# A nanobody against a helix and loop of an OmpA family protein

A lone tryptophan, set in a helix among alanine, valine and glutamine side chains, marks the site considered here on an OmpA family protein from Pseudoxanthomonas. A valine-bearing loop and part of a second helix complete the surface.

The target sequence is: MAAADVVDGRSARILFDSGSAVVPADTSARLSGVLGTLSADPGKRVRVSGFHDASGDAAANEALAKQRAEAIQQWLVVNGVAADRITLDKPAQTTGSGDADEARRVDVLVE

The starting nanobody, numbered sequentially rather than by an antibody scheme, is: EVQLVESGGGLVQPGGSLRLSCAASGFTFSYFAMSWVRQAPGKGLEWVATINLNGGLTYYVDSVKGRFTISRDNAKKSLYLQMNSLRAEDTAVYYCARTSFVMSGGRFHPLFDHRGQGTLVTVSS

Every structure and outcome described here reflects how a predictive model sees the interface, and none is an experimental measurement.

At the outset, the binder's CDR3 runs along the target loop at Val22 and Val23 and covers the helix from Gln67 to Val78, including Trp75. CDR2 meets the end of that helix, where binder Asn52 hydrogen-bonds to the backbone of target Val78. CDR1 rests on target Ala25, Ser28 and Ala29. All edits are to the binder, and each design builds on the best design so far.

## The helix face around Trp75

The first design combines L57W in CDR2 with F108H in CDR3. Leu57 lies against target Val78, while Phe108 spans target Ala71, Gln74, Trp75 and Val78. Predicted binding is far weaker, and the nanobody has no reliable placement. A polar imidazole may suit this largely nonpolar patch less well than a phenyl ring, although the bulk added at position 57 could also be responsible.

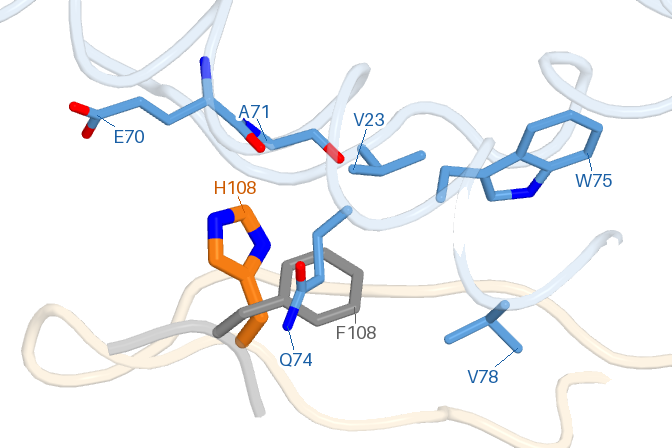
F108H beside target Ala71, Gln74, Trp75 and Val78, with the old side chain gray, the new one orange and target residues blue. Only one of the repeated predictions is pictured each time, with dashes for its possible hydrogen bonds; a bond that most other predictions lack is treated as absent in the text.

The next design pairs F108Q, at the same helix contact, with Y31T in CDR1. Tyr31 touches target Ser28 and Ala29, and its backbone hydrogen-bonds to Ser28. The pair is computed to be strongly unfavorable and yields no dependable complex. Losing two aromatic rings probably costs packing, but their contributions cannot be separated.

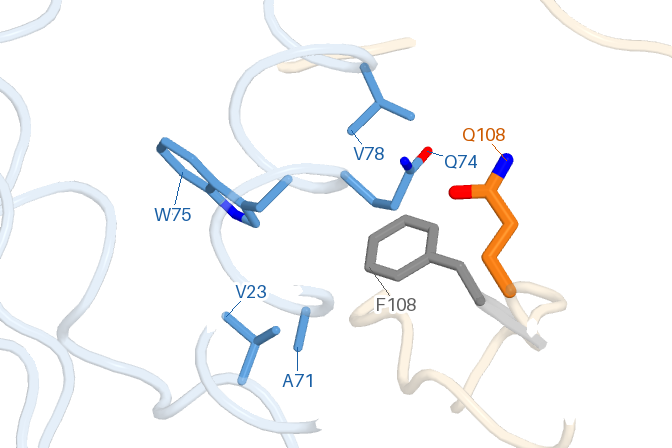
F108Q overlaid on the earlier pose, with target Ala71, Gln74, Trp75 and Val78.

## The Val23 loop and the flanks of the site

S100D and F101Y alter neighbors in CDR3. Ser100 hydrogen-bonds to the backbone of target Val23, and Phe101 both rests on that valine and pairs with it backbone to backbone. Together the edits are predicted to be highly deleterious, leaving the new contacts uncertain. A carboxylate may be poorly accommodated beside the loop backbone, though this design does not isolate it.

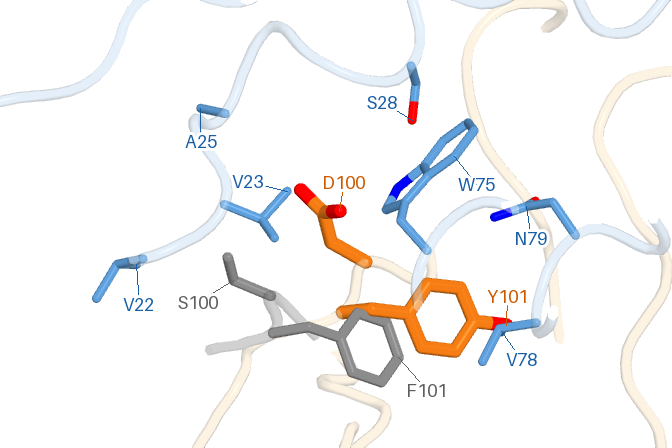
S100D and F101Y near target Val22, Val23, Trp75 and Val78.

F101I alone replaces the ring on target Val23 with a branched aliphatic chain. Predicted binding falls sharply, and no clear pose emerges. Isoleucine is also hydrophobic, so side-chain shape appears to matter.

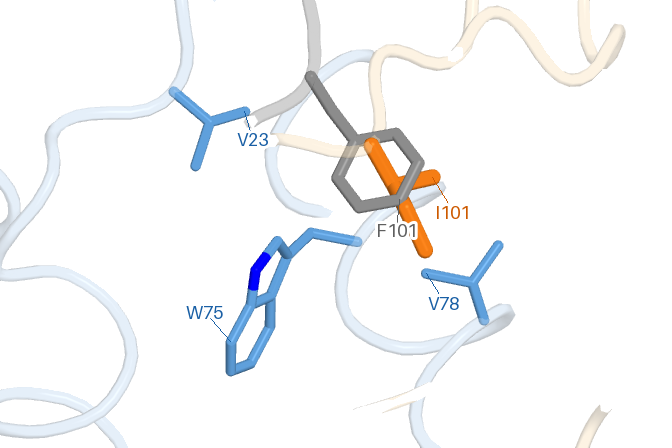
F101I overlaid on the earlier pose, with target Val23, Trp75 and Val78.

Y59L in CDR2 and G105S in CDR3 change peripheral residues: Tyr59 only grazes target Val78, as Gly105 does target Gln67. The combination is computed to be very unfavorable, with no settled binding geometry. Such slight contacts do not explain the loss, which might instead reflect altered loop conformations.

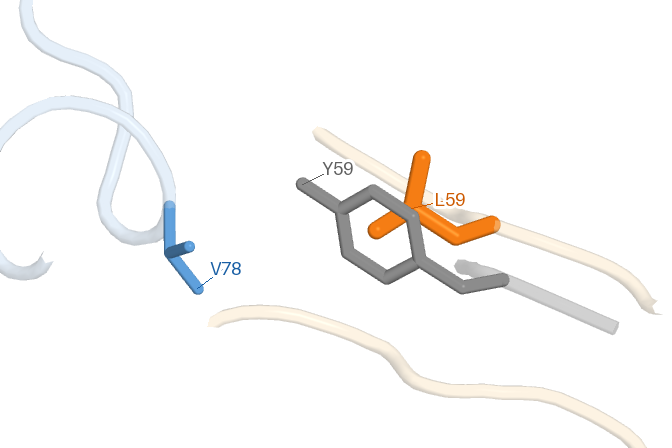
Y59L beside target Val78.

With F101M, a flexible thioether takes the place of the ring against target Val23. This design is predicted to bind much more weakly, and its orientation is unresolved. Taken with the isoleucine result, it suggests that position 101 needs a flat aromatic surface.

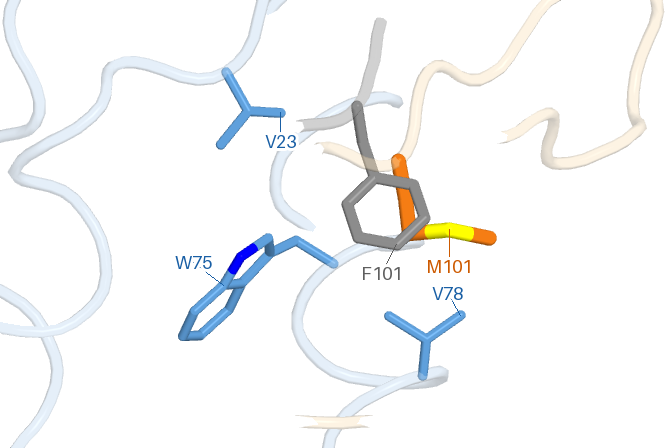
F101M overlaid on the earlier pose, near target Val23, Trp75 and Val78.

Y31H puts a smaller ring where Tyr31 meets target Ser28 and Ala29. The edit is predicted to be deleterious, though less severely than the preceding ones. Its contacts cannot be assigned with confidence, but histidine plausibly covers these small residues less fully.

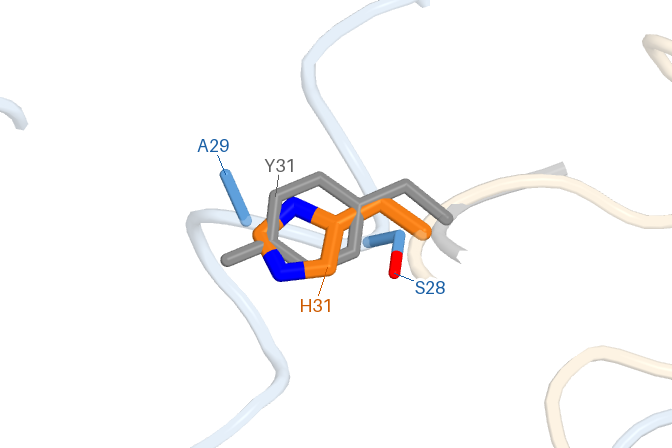
Y31H beside target Ser28 and Ala29.

Another design applies S100P and F101W to the two residues that hydrogen-bond with target Val23. Predicted binding is far weaker, without a trustworthy pose. Proline removes a hydroxyl and restricts the backbone, while tryptophan enlarges the ring, and either could disturb the pairing with the loop.

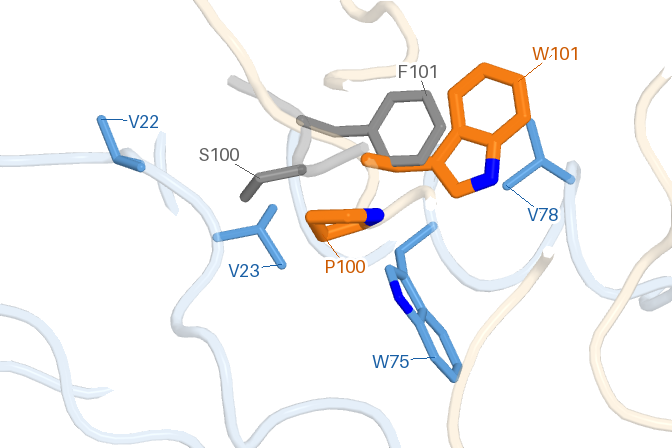
S100P and F101W with target Val22, Val23, Trp75 and Val78.

Y31D exchanges the ring lying on target Ser28 and Ala29 for a short acidic chain. The change is computed to be strongly unfavorable, and the interface is no longer well defined. Aspartate fares worse than histidine, consistent with a preference for a broad, uncharged side chain.

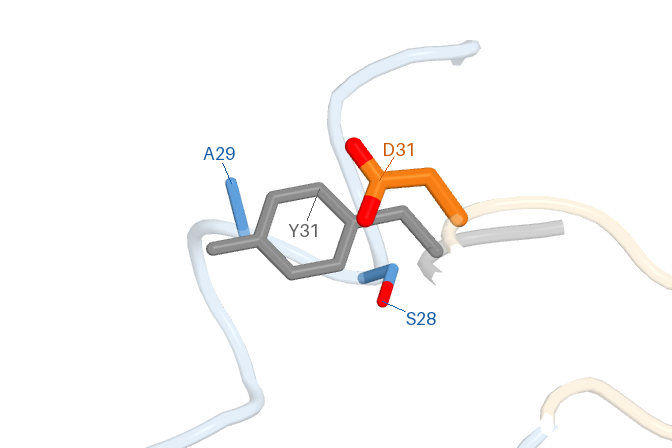
Y31D next to target Ser28 and Ala29.

Y31H then returns alongside L57Y, changing the contact with target Ser28 and Ala29 together with the leucine on target Val78. The pair is predicted to be highly deleterious and gives no reliable arrangement. Since the loss exceeds that of Y31H alone, tyrosine at position 57 probably adds a penalty, perhaps through crowding.

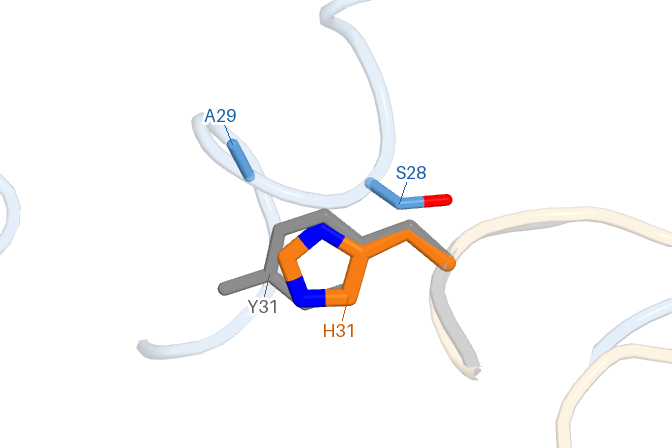
Y31H overlaid on the earlier pose, with target Ser28 and Ala29.

## Along the helix from Gln67 to Asn79

M103E introduces a charge in CDR3, where Met103 stretches across target Gln67, Glu70, Ala71 and Gln74. Much weaker binding is predicted. No firm pose is available to show why, but repulsion from target Glu70 and the cost of desolvating a carboxylate are reasonable explanations.

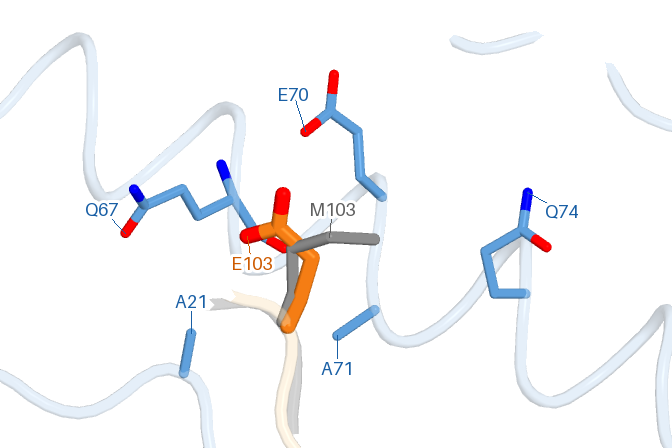
M103E overlaid on the earlier pose, with target Gln67, Glu70, Ala71 and Gln74.

L57N swaps the leucine on target Val78 for an amide of similar size. The edit is predicted to be neutral and is not carried forward. Asn57 hydrogen-bonds to the backbone of Val78, while the backbone bond from binder Tyr31 to target Ser28 disappears. A polar contact can apparently substitute for nonpolar packing at this edge.

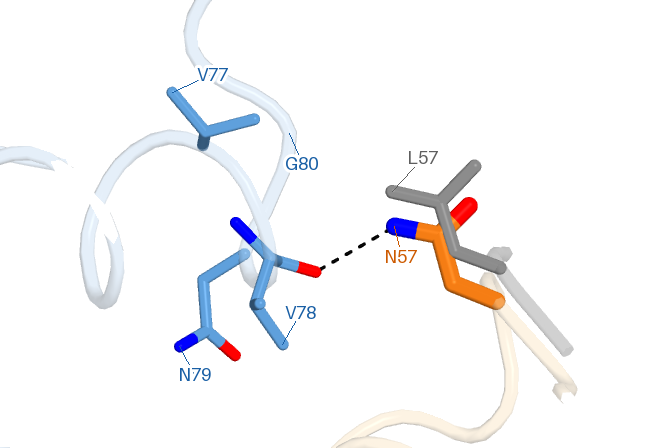
L57N with target Val77, Val78, Asn79 and Gly80.

L57F and M103R change both the leucine at target Val78 and the methionine lying between target Gln67 and Gln74. This design is computed to be very unfavorable, and its contacts are indeterminate. Arginine could in principle pair with target Glu70, so the result may indicate that the patch prefers an uncharged chain, although Phe57 could equally be at fault.

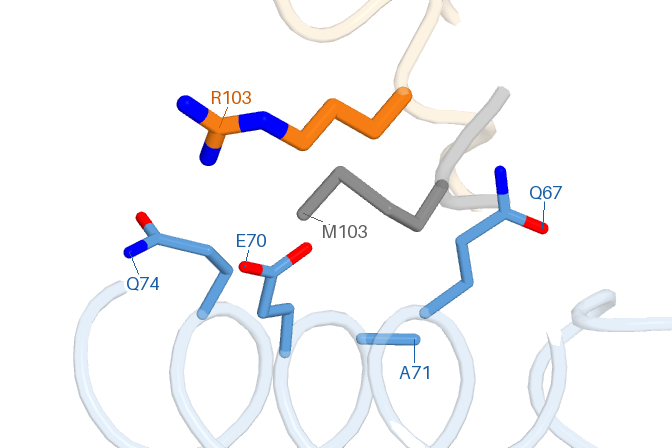
M103R overlaid on the earlier pose, near target Gln67, Glu70, Ala71 and Gln74.

In CDR2, L53T shortens a side chain that nestles against target Trp75 and Asn79. Predicted binding is far weaker, with no convincing placement. Threonine likely lacks the reach and nonpolar surface needed to cover the indole. The starting nanobody remains the best design so far.

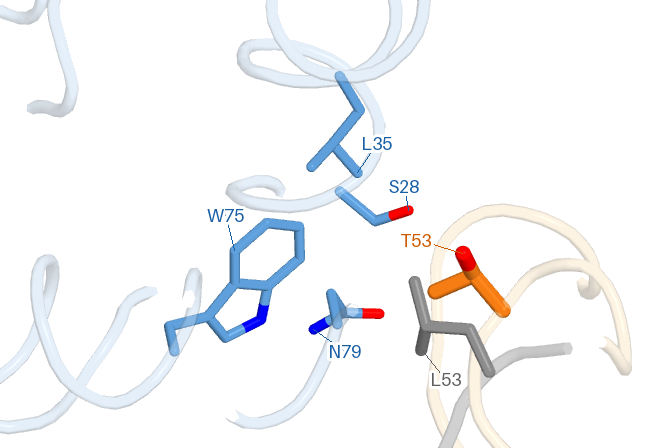
L53T with target Ser28, Leu35, Trp75 and Asn79.

## The Val78 edge and the arms of CDR3

Y59W enlarges the CDR2 ring that brushes target Val78, and the accompanying H109R changes a CDR3 residue with no persistent target contact. The pair is predicted to be beneficial, and both edits are kept. Trp59 now packs against Val78, Arg109 makes no lasting contact, and binder Tyr31 loses its backbone bond to target Ser28. The broader indole is a plausible source of the gain, but an indirect effect of Arg109 cannot be excluded.

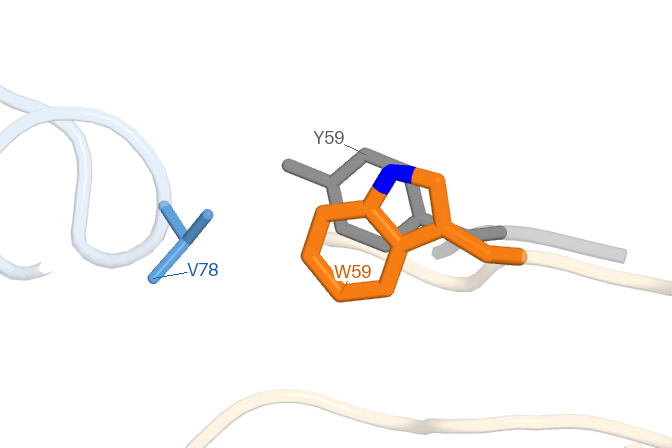
Y59W beside target Val78.

On this background, D113P replaces an aspartate at the base of CDR3 that has no stable contact with the target. Predicted binding is stronger, making this the best design so far. Pro113 does not engage the target either, yet binder Met103 gains a backbone-to-backbone hydrogen bond with target Ala21, and binder Ser100 loses its bond to target Val23. Proline may therefore act at a distance, adjusting how CDR3 lies along the target loop.

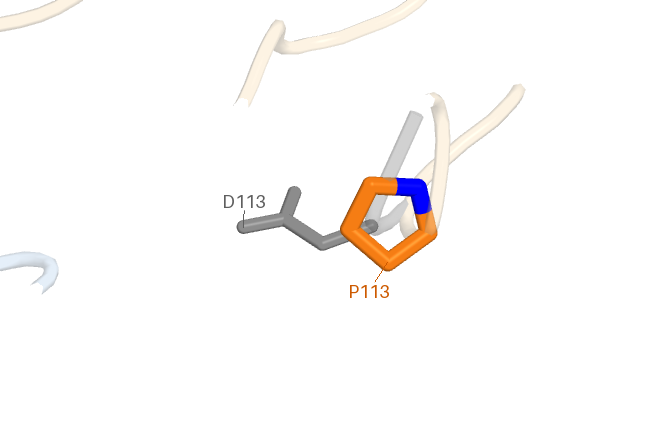
D113P, with no target residue near enough to be drawn.

S100G and F101Y are applied next. Ser100 now lacks a regular partner, whereas Phe101 retains its packing and backbone bond with target Val23. The combination is computed to be favorable and is retained. Tyr101 preserves both interactions, and Gly100 has no consistent contact. The contrast with S100D and F101Y suggests that tolerance of tyrosine depends on its neighbor or on the edits adopted in between. Neither new residue can be credited alone.

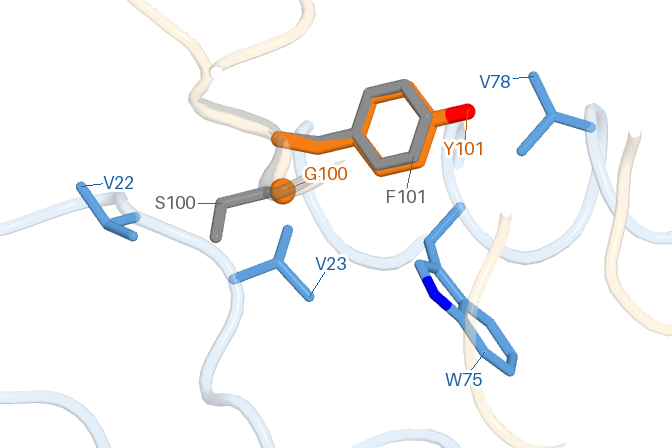
S100G and F101Y with target Val22, Val23, Trp75 and Val78.

## The interface as a whole

The best design overall carries Y59W, S100G, F101Y, H109R and D113P. Its predicted binding is far stronger than that of the starting nanobody, and its interface is modelled with confidence.

Its sequence is: EVQLVESGGGLVQPGGSLRLSCAASGFTFSYFAMSWVRQAPGKGLEWVATINLNGGLTWYVDSVKGRFTISRDNAKKSLYLQMNSLRAEDTAVYYCARTGYVMSGGRFRPLFPHRGQGTLVTVSS

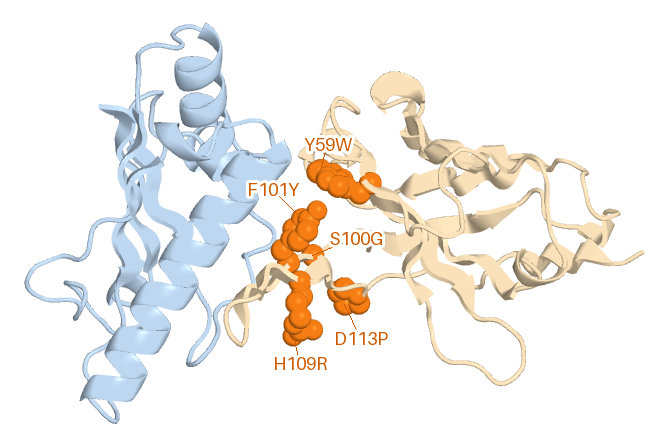
The whole final complex, with the target pale blue, the binder pale orange and side chains that differ from the start as orange spheres.

The predictions favor a binder that covers the Trp75 helix with nonpolar side chains: leucine at position 53, methionine at 103 and phenylalanine at 108, though the last is tested only in paired edits. Along the target loop they favor backbone hydrogen bonds from binder positions 101 and 103, with phenylalanine or tyrosine at 101. Tyrosine is preferred at position 31, even though its backbone bond appears dispensable. Binder Phe32, Asn52, Val102 and Leu111 keep their contacts but are untested.

The computed gains come with edits around this core: a larger ring at position 59 together with Arg109, proline at the base of CDR3, and glycine at 100 together with Tyr101. Position 57 accepts leucine or asparagine, whereas aromatic residues there appear only in unfavorable pairs. Above all, the predictions argue against acidic side chains at positions 31 and 103, a short polar one at 53, and removal of the aromatic ring at 101.